Nanobody designs against ribosomal protein bS20

The target, small ribosomal subunit protein bS20 from a Poribacteria bacterium: MLRLSARRPEEKFSKGVFVLHRQSAKKHARADKAKRNRNRHRKATLRTVMKQAEIALAEGNVETAQELCRTTTSLLDRAASKGVIKKGTANRQKSRLISKLHALTAEAA

The starting nanobody: QVQLVESGGGSVQAGGSLRLSCAASGSTDDILAVGWFRQAPGKEREGVAALLLEIRLAYYADSVKGRFTVSLDNAKNTVYLQMNSLKPEDTALYYCAALGPDGDAGLDPKNYAYWGQGTQVTVSA

Folding the sequences together gives this model.
């Protein structure tokens, strides 16, 4: 489930309503930009760590793969929780990585 | 938008240590990662280490793994490269570089958008 909370305008009733509206619009614009930047960073971080996990799995580097899969799992959960990706997508990616890690660790044993 | 200044280079005997600094200024919120690269005369620029800033995950080239450590001082917007057990083959011009939001972190210099001017490291036998 994509959890995008509706943006809640900060409303203050005062004699300076026009000024507060301008400040609220300015605050919303900066908040929207900051949120887009954080989401971009989360996606880029996730993409990078998943790529490095795949490389470690392909190279048979068990120790690196274990660490990166743990990190990737945590990042996928956070991204789903924050609505950056769908929960179903996160679950499929985790399952795929865990299956590859299990195959690698069974082979190395 | 992002300015990077390297420092800490110099000459050292084999087995010695140096710590390089990469001070970042400007729009540092846009930086996903900082990488260290080096270029020896007549060779192509190669990746040495990279640090993914949000989660402090470090990557190292095999040739420096165990000898070099990358770290971040958030308060100073500075990334460090601690180089231990230096060898003559580590002699090179060292660059720091910053990855923008659309790049993939790692050791490929083509992915990095912002570059410092470099600092020379010379390791004598």
């Amino acid at each position: 489930m994509l959890r995008l909370s509706a943006r809640r305008p900060e409303e203050k009733f005062s004699k300076g309503v026009f000024v507060l509206h301008r400040q609220s619009a300015k605050k919303h614009a900066r908040a929207d930009k900051a949120k887009r930047n954080r989401n971009r960073h989360r996606k880029a971080t996730l993409r990078t760590v998943m790529k490095q996990a795949e490389i470690a799995l392909a190279e048979g580097n068990v120790e690196t793969a274990q660490e990166l899969c743990r990190t990737t799992t945590s990042l996928l959960d956070r991204a789903a929780s924050k609505g950056v990706i769908k929960k179903g997508t996160a679950n499929r990616q985790k399952s795929r990585l865990i299956s590859k890690l299990h195959a690698l660790t069974a082979e190395a044993a | 938008q992002v300015q990077l200044v390297e420092s800490g280079g110099g000459s050292v005997q084999a087995g010695g240590s140096l710590r390089l600094s990469c001070a970042a200024s400007g729009s540092t919120d846009d930086i996903l990662a900082v990488g260290w690269f080096r270029q020896a005369p007549g060779k192509e620029r190669e990746g040495v280490a990279a640090l993914l800033l949000e989660i402090r995950l470090a990557y190292y080239a095999d040739s420096v793994k165990g000898r070099f450590t990358v770290s971040l001082d958030n308060a100073k917007n500075t990334v460090y490269l601690q180089m231990n057990s230096l060898k003559p083959e580590d002699t090179a011009l060292y660059y720091c570089a910053a990855l923008g939001p659309d790049g993939d972190a790692g050791l490929d210099p083509k992915n990095y958008a912002y570059w410092g001017q470099g600092t020379q490291v010379t390791v004598s036998a």

Residues are numbered sequentially along each chain, without an antibody numbering scheme. All structures and binding effects reported here are predicted, not measured.

The site is a helical surface of the target. From the binder's CDR1, the D29 backbone hydrogen-bonds to target H41, and L32 rests on A44 and T45. From CDR2, L52, I55, L57 and Y59 cover target T45, T48, V49, Q52, L68 and L75, while E54 hydrogen-bonds to T45. From CDR3, D104 forms salt bridges with target R47 and K51, and A105 meets T48 through packing and a backbone hydrogen bond. Each variant is compared with the parent sequence, the best design up to that point.

Variant 1. Following D104G, the target is predicted to be bound better than by the parent sequence. This CDR3 position trades its salt bridges to target R47 and K51 for a backbone hydrogen bond to T48. The pose shifts, and binder L32 leaves target T45. Room to settle against the helix may matter more than exposed charge pairs. G104 is carried forward.

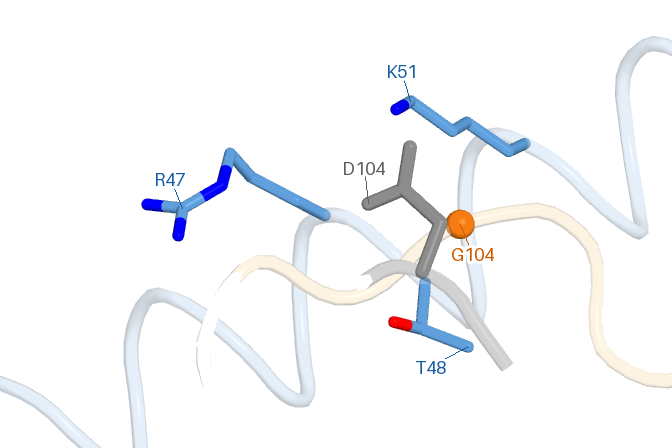
D104G beside target R47, T48 and K51, with the old side chain gray, the new one orange and target residues blue. Only one of the repeated predictions is pictured each time, with dashes for its possible hydrogen bonds; the text counts only contacts that most of the models share.

Variant 2. The binder bearing G103E is expected to engage the target less tightly than its parent. G103 in CDR3 only grazes target T48, and with glutamate there the complex cannot be modelled reliably. The loop may need glycine's compactness or flexibility.

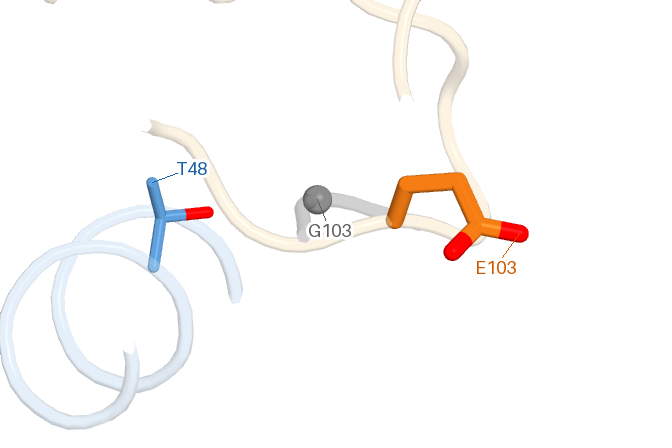
G103E overlaid on the parent pose, near target T48.

Variant 3. Introducing L32I+L57F increases predicted affinity. In CDR1, leucine touched target A44, whereas isoleucine also reaches H41 and T45. In CDR2, residue 57 moves from target V49 to E67, L68 and T71, a patch that plausibly suits a broad ring. Binder L99 also gains contact with target T48. Both substitutions are kept, and their contributions cannot be separated.

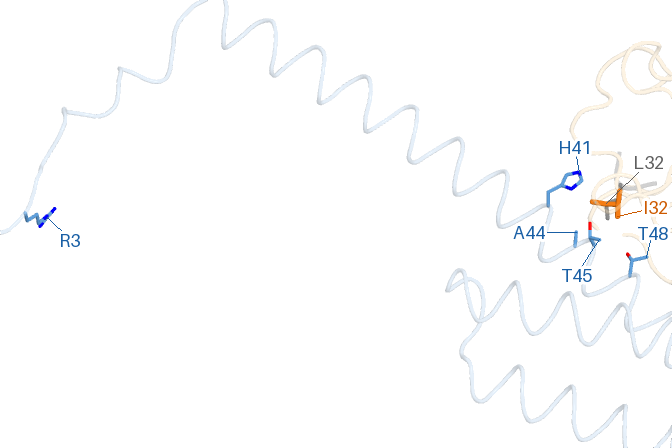
L32I with target R3, H41, A44, T45 and T48.

Variant 4. D29E+L99F+G104R gives far weaker predicted binding than the parent sequence, with no dependable pose. In the parent, the D29 backbone bonds to target H41, L99 sits against T48, and G104 skims T48 and K51. Crowding near T48 or repulsion between arginine and K51 could be responsible, but no substitution is isolated.

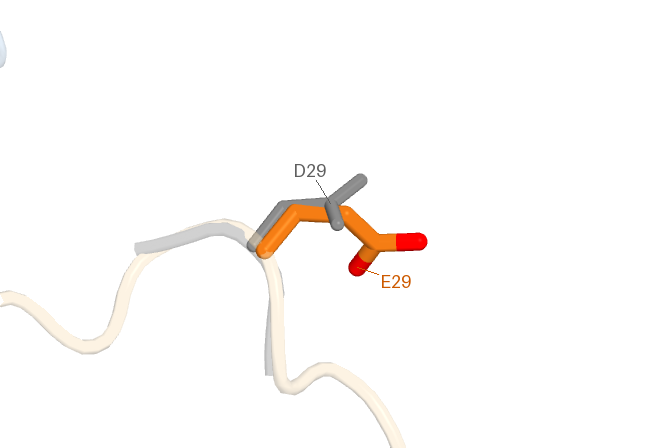
D29E overlaid on the parent pose, with no target residue close enough to draw.

Variant 5. Following I32T+A105L, modelled binding is far worse, and the binder has no reliable placement. Threonine puts a hydroxyl where I32 lay against target H41, A44 and T45. Leucine adds bulk where A105 just brushed target K51, Q52 and I55. Either could disturb the fit.

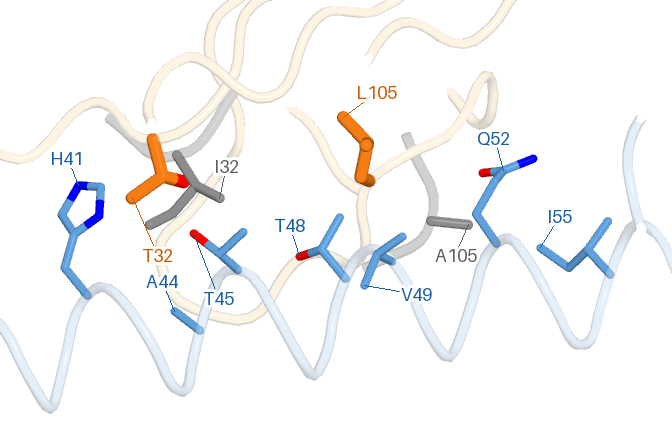
I32T+A105L overlaid on the parent pose, with target H41, A44, T45, T48, V49, Q52 and I55.

Variant 6. The binder bearing I32L+Y59F+G104R is predicted to hold the target far less tightly, and no clear pose emerges. It reverts residue 32, removes the hydroxyl from a CDR2 ring lying on target Q52 and L68, and again places arginine near target K51. G104R, shared with variant 4, is a suspect but is never tested alone.

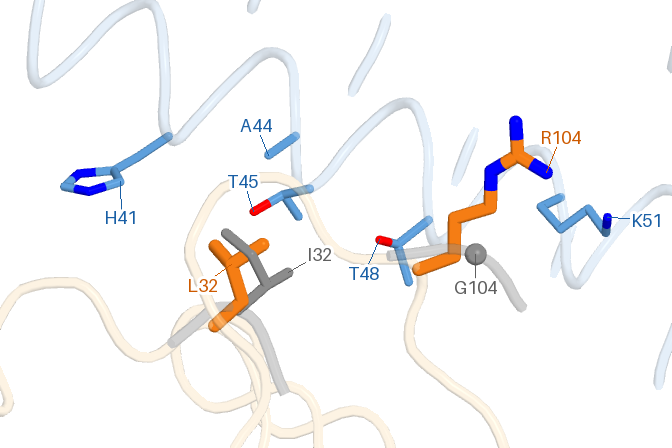
I32L+G104R with target H41, A44, T45, T48 and K51.

Variant 7. Introducing G104Y lowers predicted affinity. Where glycine made only light contact, tyrosine lies against target T48 and K51 and hydrogen-bonds to Q52, and binder A105 regains its hold on T48. However, binder I32, L52 and L99 lose target T45, V49 and T48, respectively. The ring seems to gain local contact at the expense of the wider fit.

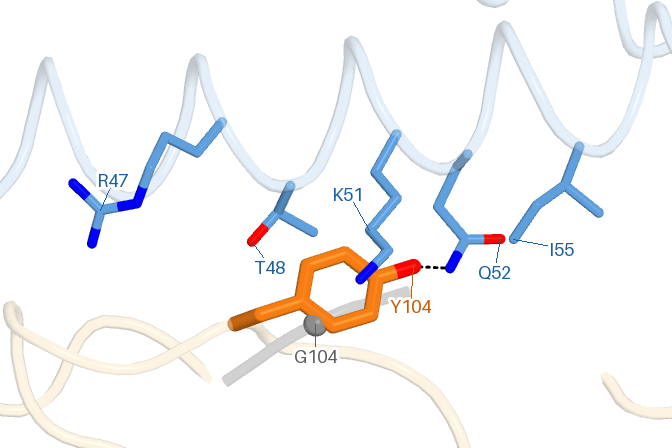
G104Y with target R47, T48, K51, Q52 and I55.

Variant 8. For F57E+Y59Q+G104S, computed binding falls far below the parent's, and the pose is unresolved. The aromatic rings covering target L68 and its neighbors become polar chains, with the new glutamate near target E67. Lost packing and charge repulsion are plausible causes, though serine at 104 may contribute.

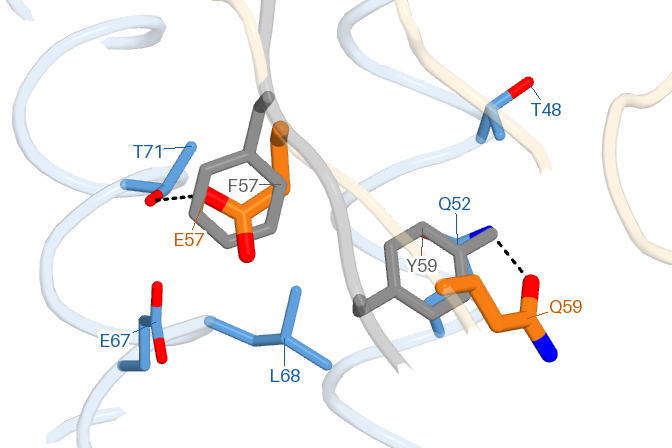
F57E+Y59Q with target T48, Q52, E67, L68 and T71.

Variant 9. Following G106Q, the target is expected to be bound less well. A CDR3 backbone hydrogen bond to target Q52 gives way to side-chain contact with T48 and Q52. The pose shifts, separating binder I32 from target T45, binder L52 from V49, and framework D62 from its hydrogen-bond partner N61. Glycine probably allows a closer approach.

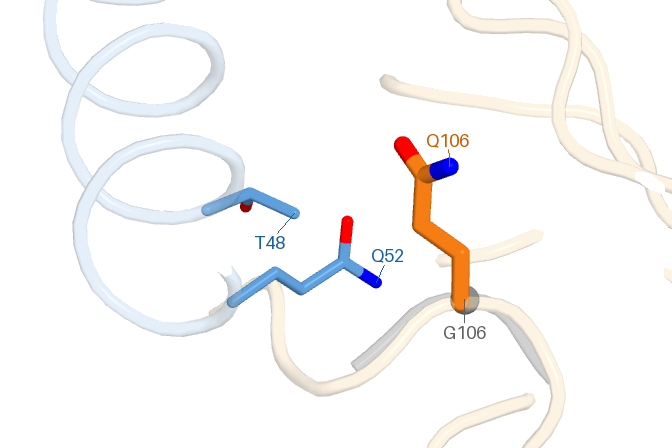
G106Q near target T48 and Q52, with the parent overlaid on the new pose.

Variant 10. The binder bearing A105G engages the target less tightly in the prediction. Alanine brushed target K51, Q52 and I55, and glycine brushes T48 and Q52. Those faint contacts explain little, but binder I32 loses target T45 and L99 loses T48, suggesting that the methyl group helps seat the loop in this parent.

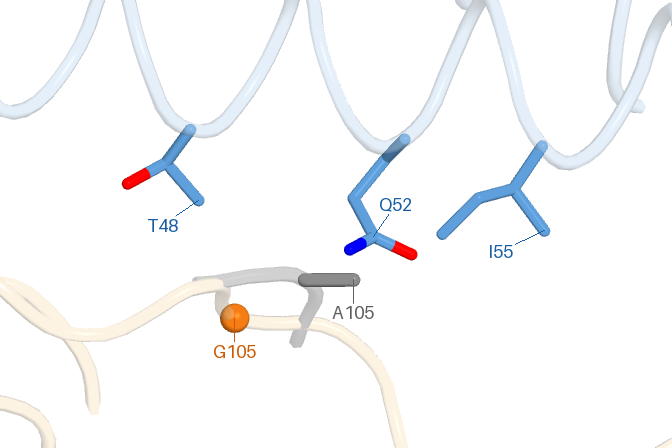
A105G with target T48, Q52 and I55.

Variant 11. Introducing Y59H+L99Y+G103V sharply reduces predicted affinity and leaves no trustworthy pose. The ring against target Q52 and L68 shrinks, while both CDR3 positions near T48 grow. This fits limited room beneath CDR3, without identifying the responsible substitution.

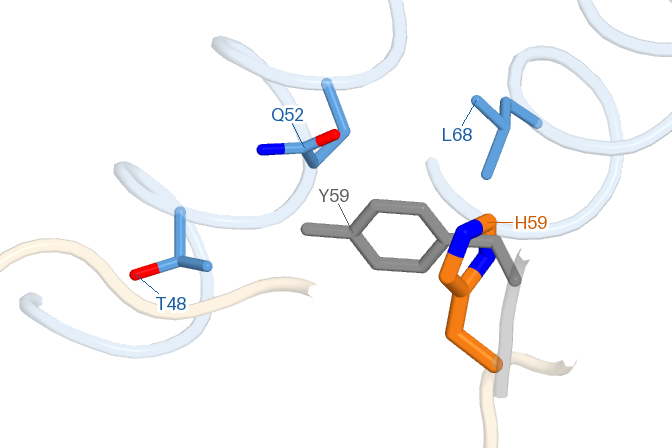
Y59H with target T48, Q52 and L68.

Variant 12. With L52F+P101A+A105G, predicted binding is far stronger than the parent's. F52 in CDR2 keeps leucine's contacts with target T48 and V49 and adds T45. A101 in CDR3 retains the backbone hydrogen bond to target R47 and now rests against R40 and H41, while G105 stays in light contact. Elsewhere, binder D102 forms a salt bridge with target R40, the G103 backbone bonds to R47, and L107 meets T48. Binder I32 loses target T45, and Y59 loses Q52.

The larger ring may fill the helix face better, while removing proline may let CDR3 resettle. A105G was unfavorable alone, so it is either outweighed here or suited to the new context. All three substitutions are carried forward.

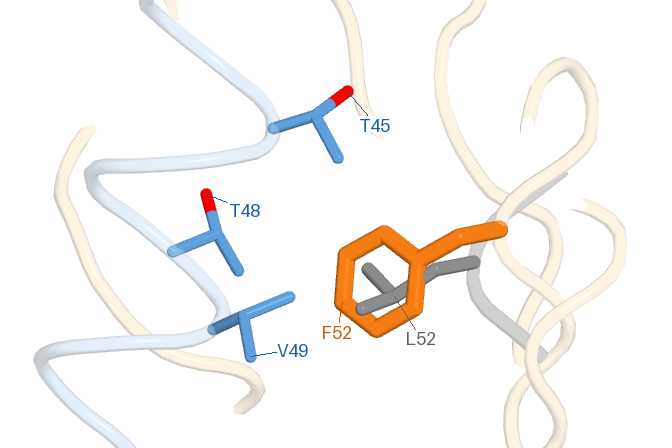
L52F with target T45, T48 and V49.

Variant 13. Following G105L, predicted binding is far worse. Leucine makes fuller contact than glycine did, against target K51, Q52 and I55. Yet binder D62 and G103 lose their hydrogen bonds to target N61 and R47, and L99 leaves T48. The added bulk may prop the loop away from the helix.

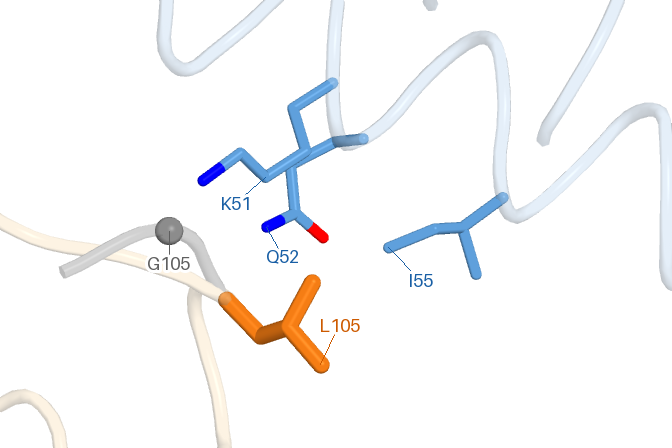
G105L near target K51, Q52 and I55, with the parent overlaid on the new pose.

Variant 14. The binder bearing I32Q is expected to engage the target far less tightly, and its placement becomes uncertain. Isoleucine supplied a compact nonpolar surface against target H41 and A44, which a flexible amide probably cannot replace. This is consistent with the threonine-bearing variant 5.

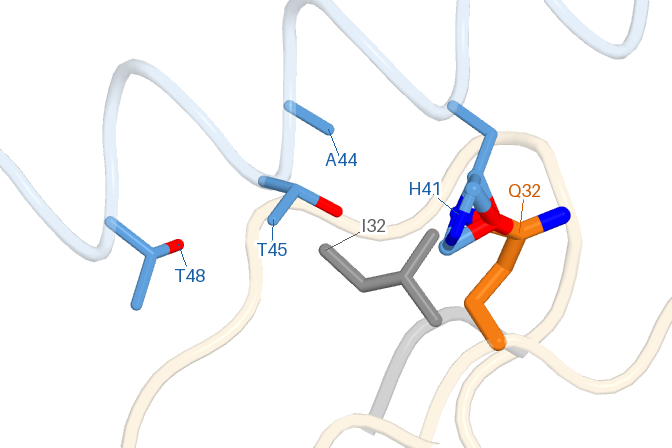
I32Q with target H41, A44, T45 and T48.

Variant 15. Introducing L107Q greatly decreases predicted affinity, with no credible pose. L107 in CDR3 lay against target T48 and Q52 and bonded to Q52 through its backbone. Glutamine could in principle keep that bond, so the loss of hydrophobic packing is the likelier cause.

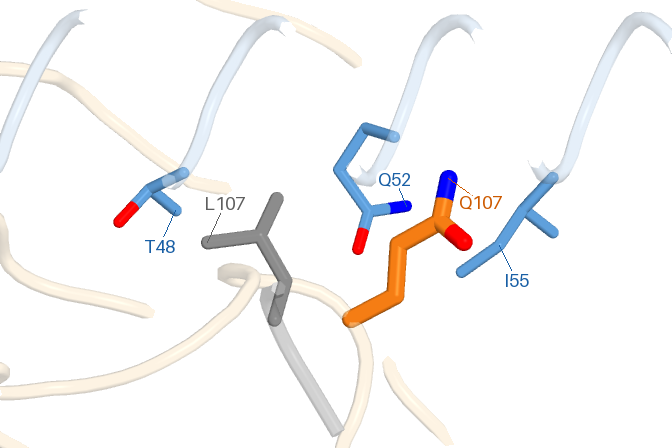
L107Q overlaid on the parent pose, with target T48, Q52 and I55.

Variant 16. F52N puts computed binding far below the parent's and yields no settled complex. The ring spanned target T45, T48 and V49, whose methyl groups offer nonpolar surface. Asparagine is probably too small and polar to cover a patch that both leucine and phenylalanine could occupy.

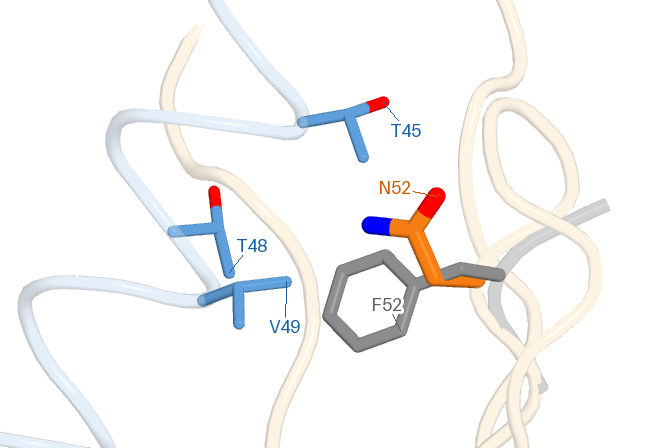
F52N overlaid on the parent pose, with target T45, T48 and V49.

Variant 17. Following G105R, the target is predicted to be bound less well. Glycine sat lightly by target R47, T48 and K51, whereas arginine reaches target I55 and forms a salt bridge with E59 in a different pose. The new charge pair apparently does not repay that rearrangement.

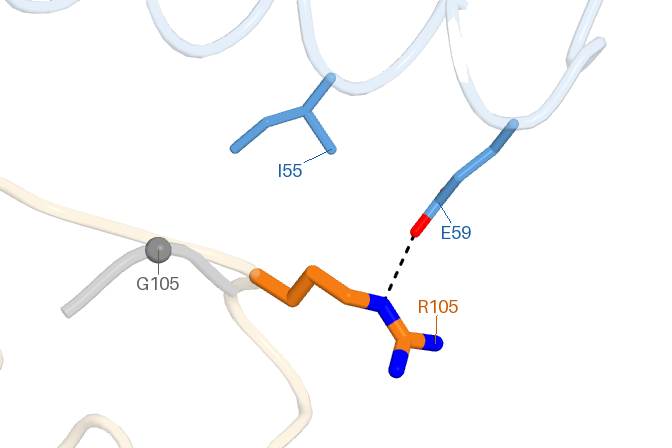
G105R near target I55 and E59, with the parent overlaid on the new pose.

Variant 18. The binder bearing A101Y has far weaker modelled binding. Tyrosine keeps alanine's contacts with target R40, H41 and R47 and adds A44, and binder E54 gains a hydrogen bond to H41. However, the D102 salt bridge to target R40, the D62 bond to N61 and the L99 contact with T48 all disappear. The ring likely displaces its neighbors.

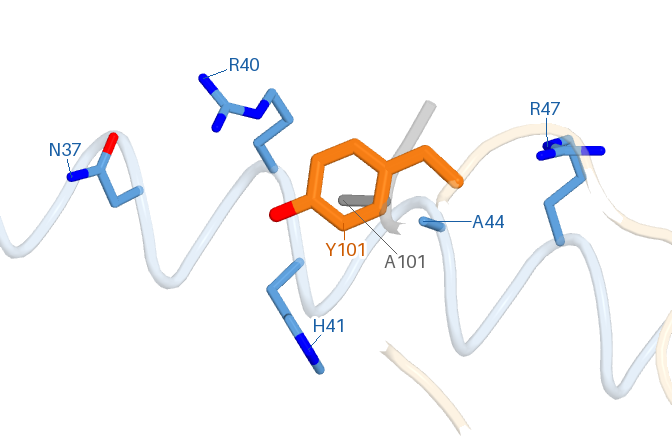
A101Y with target N37, R40, H41, A44 and R47.

Variant 19. Introducing D30E+L99F+G103A lowers predicted affinity steeply, and no reliable pose remains. The substitutions lengthen a CDR1 acid paired with target R40, enlarge the residue against T48, and add a methyl where the backbone bonds to R47. Each looks conservative, and their effects cannot be told apart.

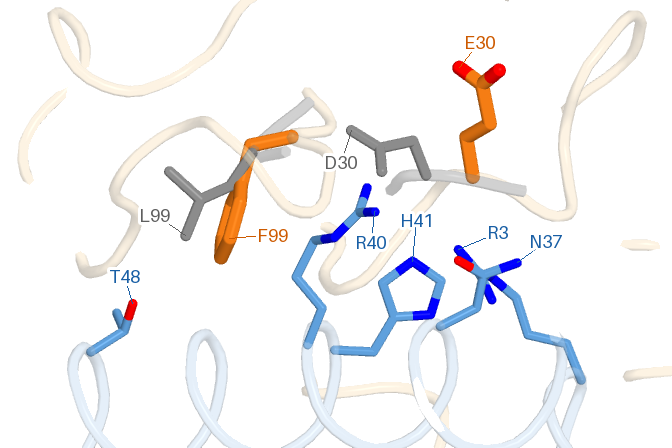
D30E+L99F with target R3, N37, R40, H41 and T48.

The best design overall is variant 12, carrying L32I+L52F+L57F+P101A+D104G+A105G. It is predicted to bind far better than the starting nanobody, with moderate confidence in the modelled interface.

Its sequence: QVQLVESGGGSVQAGGSLRLSCAASGSTDDIIAVGWFRQAPGKEREGVAALFLEIRFAYYADSVKGRFTVSLDNAKNTVYLQMNSLKPEDTALYYCAALGADGGGGLDPKNYAYWGQGTQVTVSA

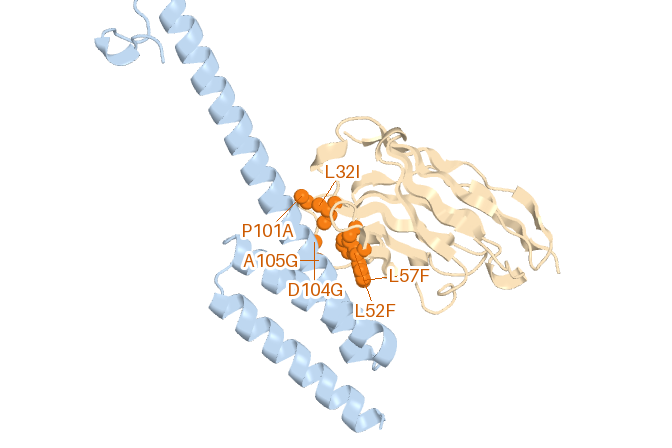
The final complex, with the target pale blue, the binder pale orange and side chains that differ from the start shown as orange spheres.

The predictions favor nonpolar side chains along the target's helical face: binder I32 against H41 and A44, F52 across T45, T48 and V49, and L107 against T48 and Q52. Binder I55 covers target T45 and L75, L99 adjoins T48, and the rings of F57 and Y59 cover the region around L68, although these positions are not tested individually.

Polar contacts complete the model. Binder D30 and D102 pair with target R40, E54 with R42, and D62 with N61. The binder's backbone bonds to target H41 from residue 29, to R47 from 101 and 103, and to Q52 from 107.

In CDR3, the predictions favor alanine at 101, glycine at 103, 104 and 106, and a small residue at 105. They disfavor polar replacements at 32, 52 and 107, and bulky side chains at those small CDR3 positions, even when the added bulk makes a new contact or salt bridge.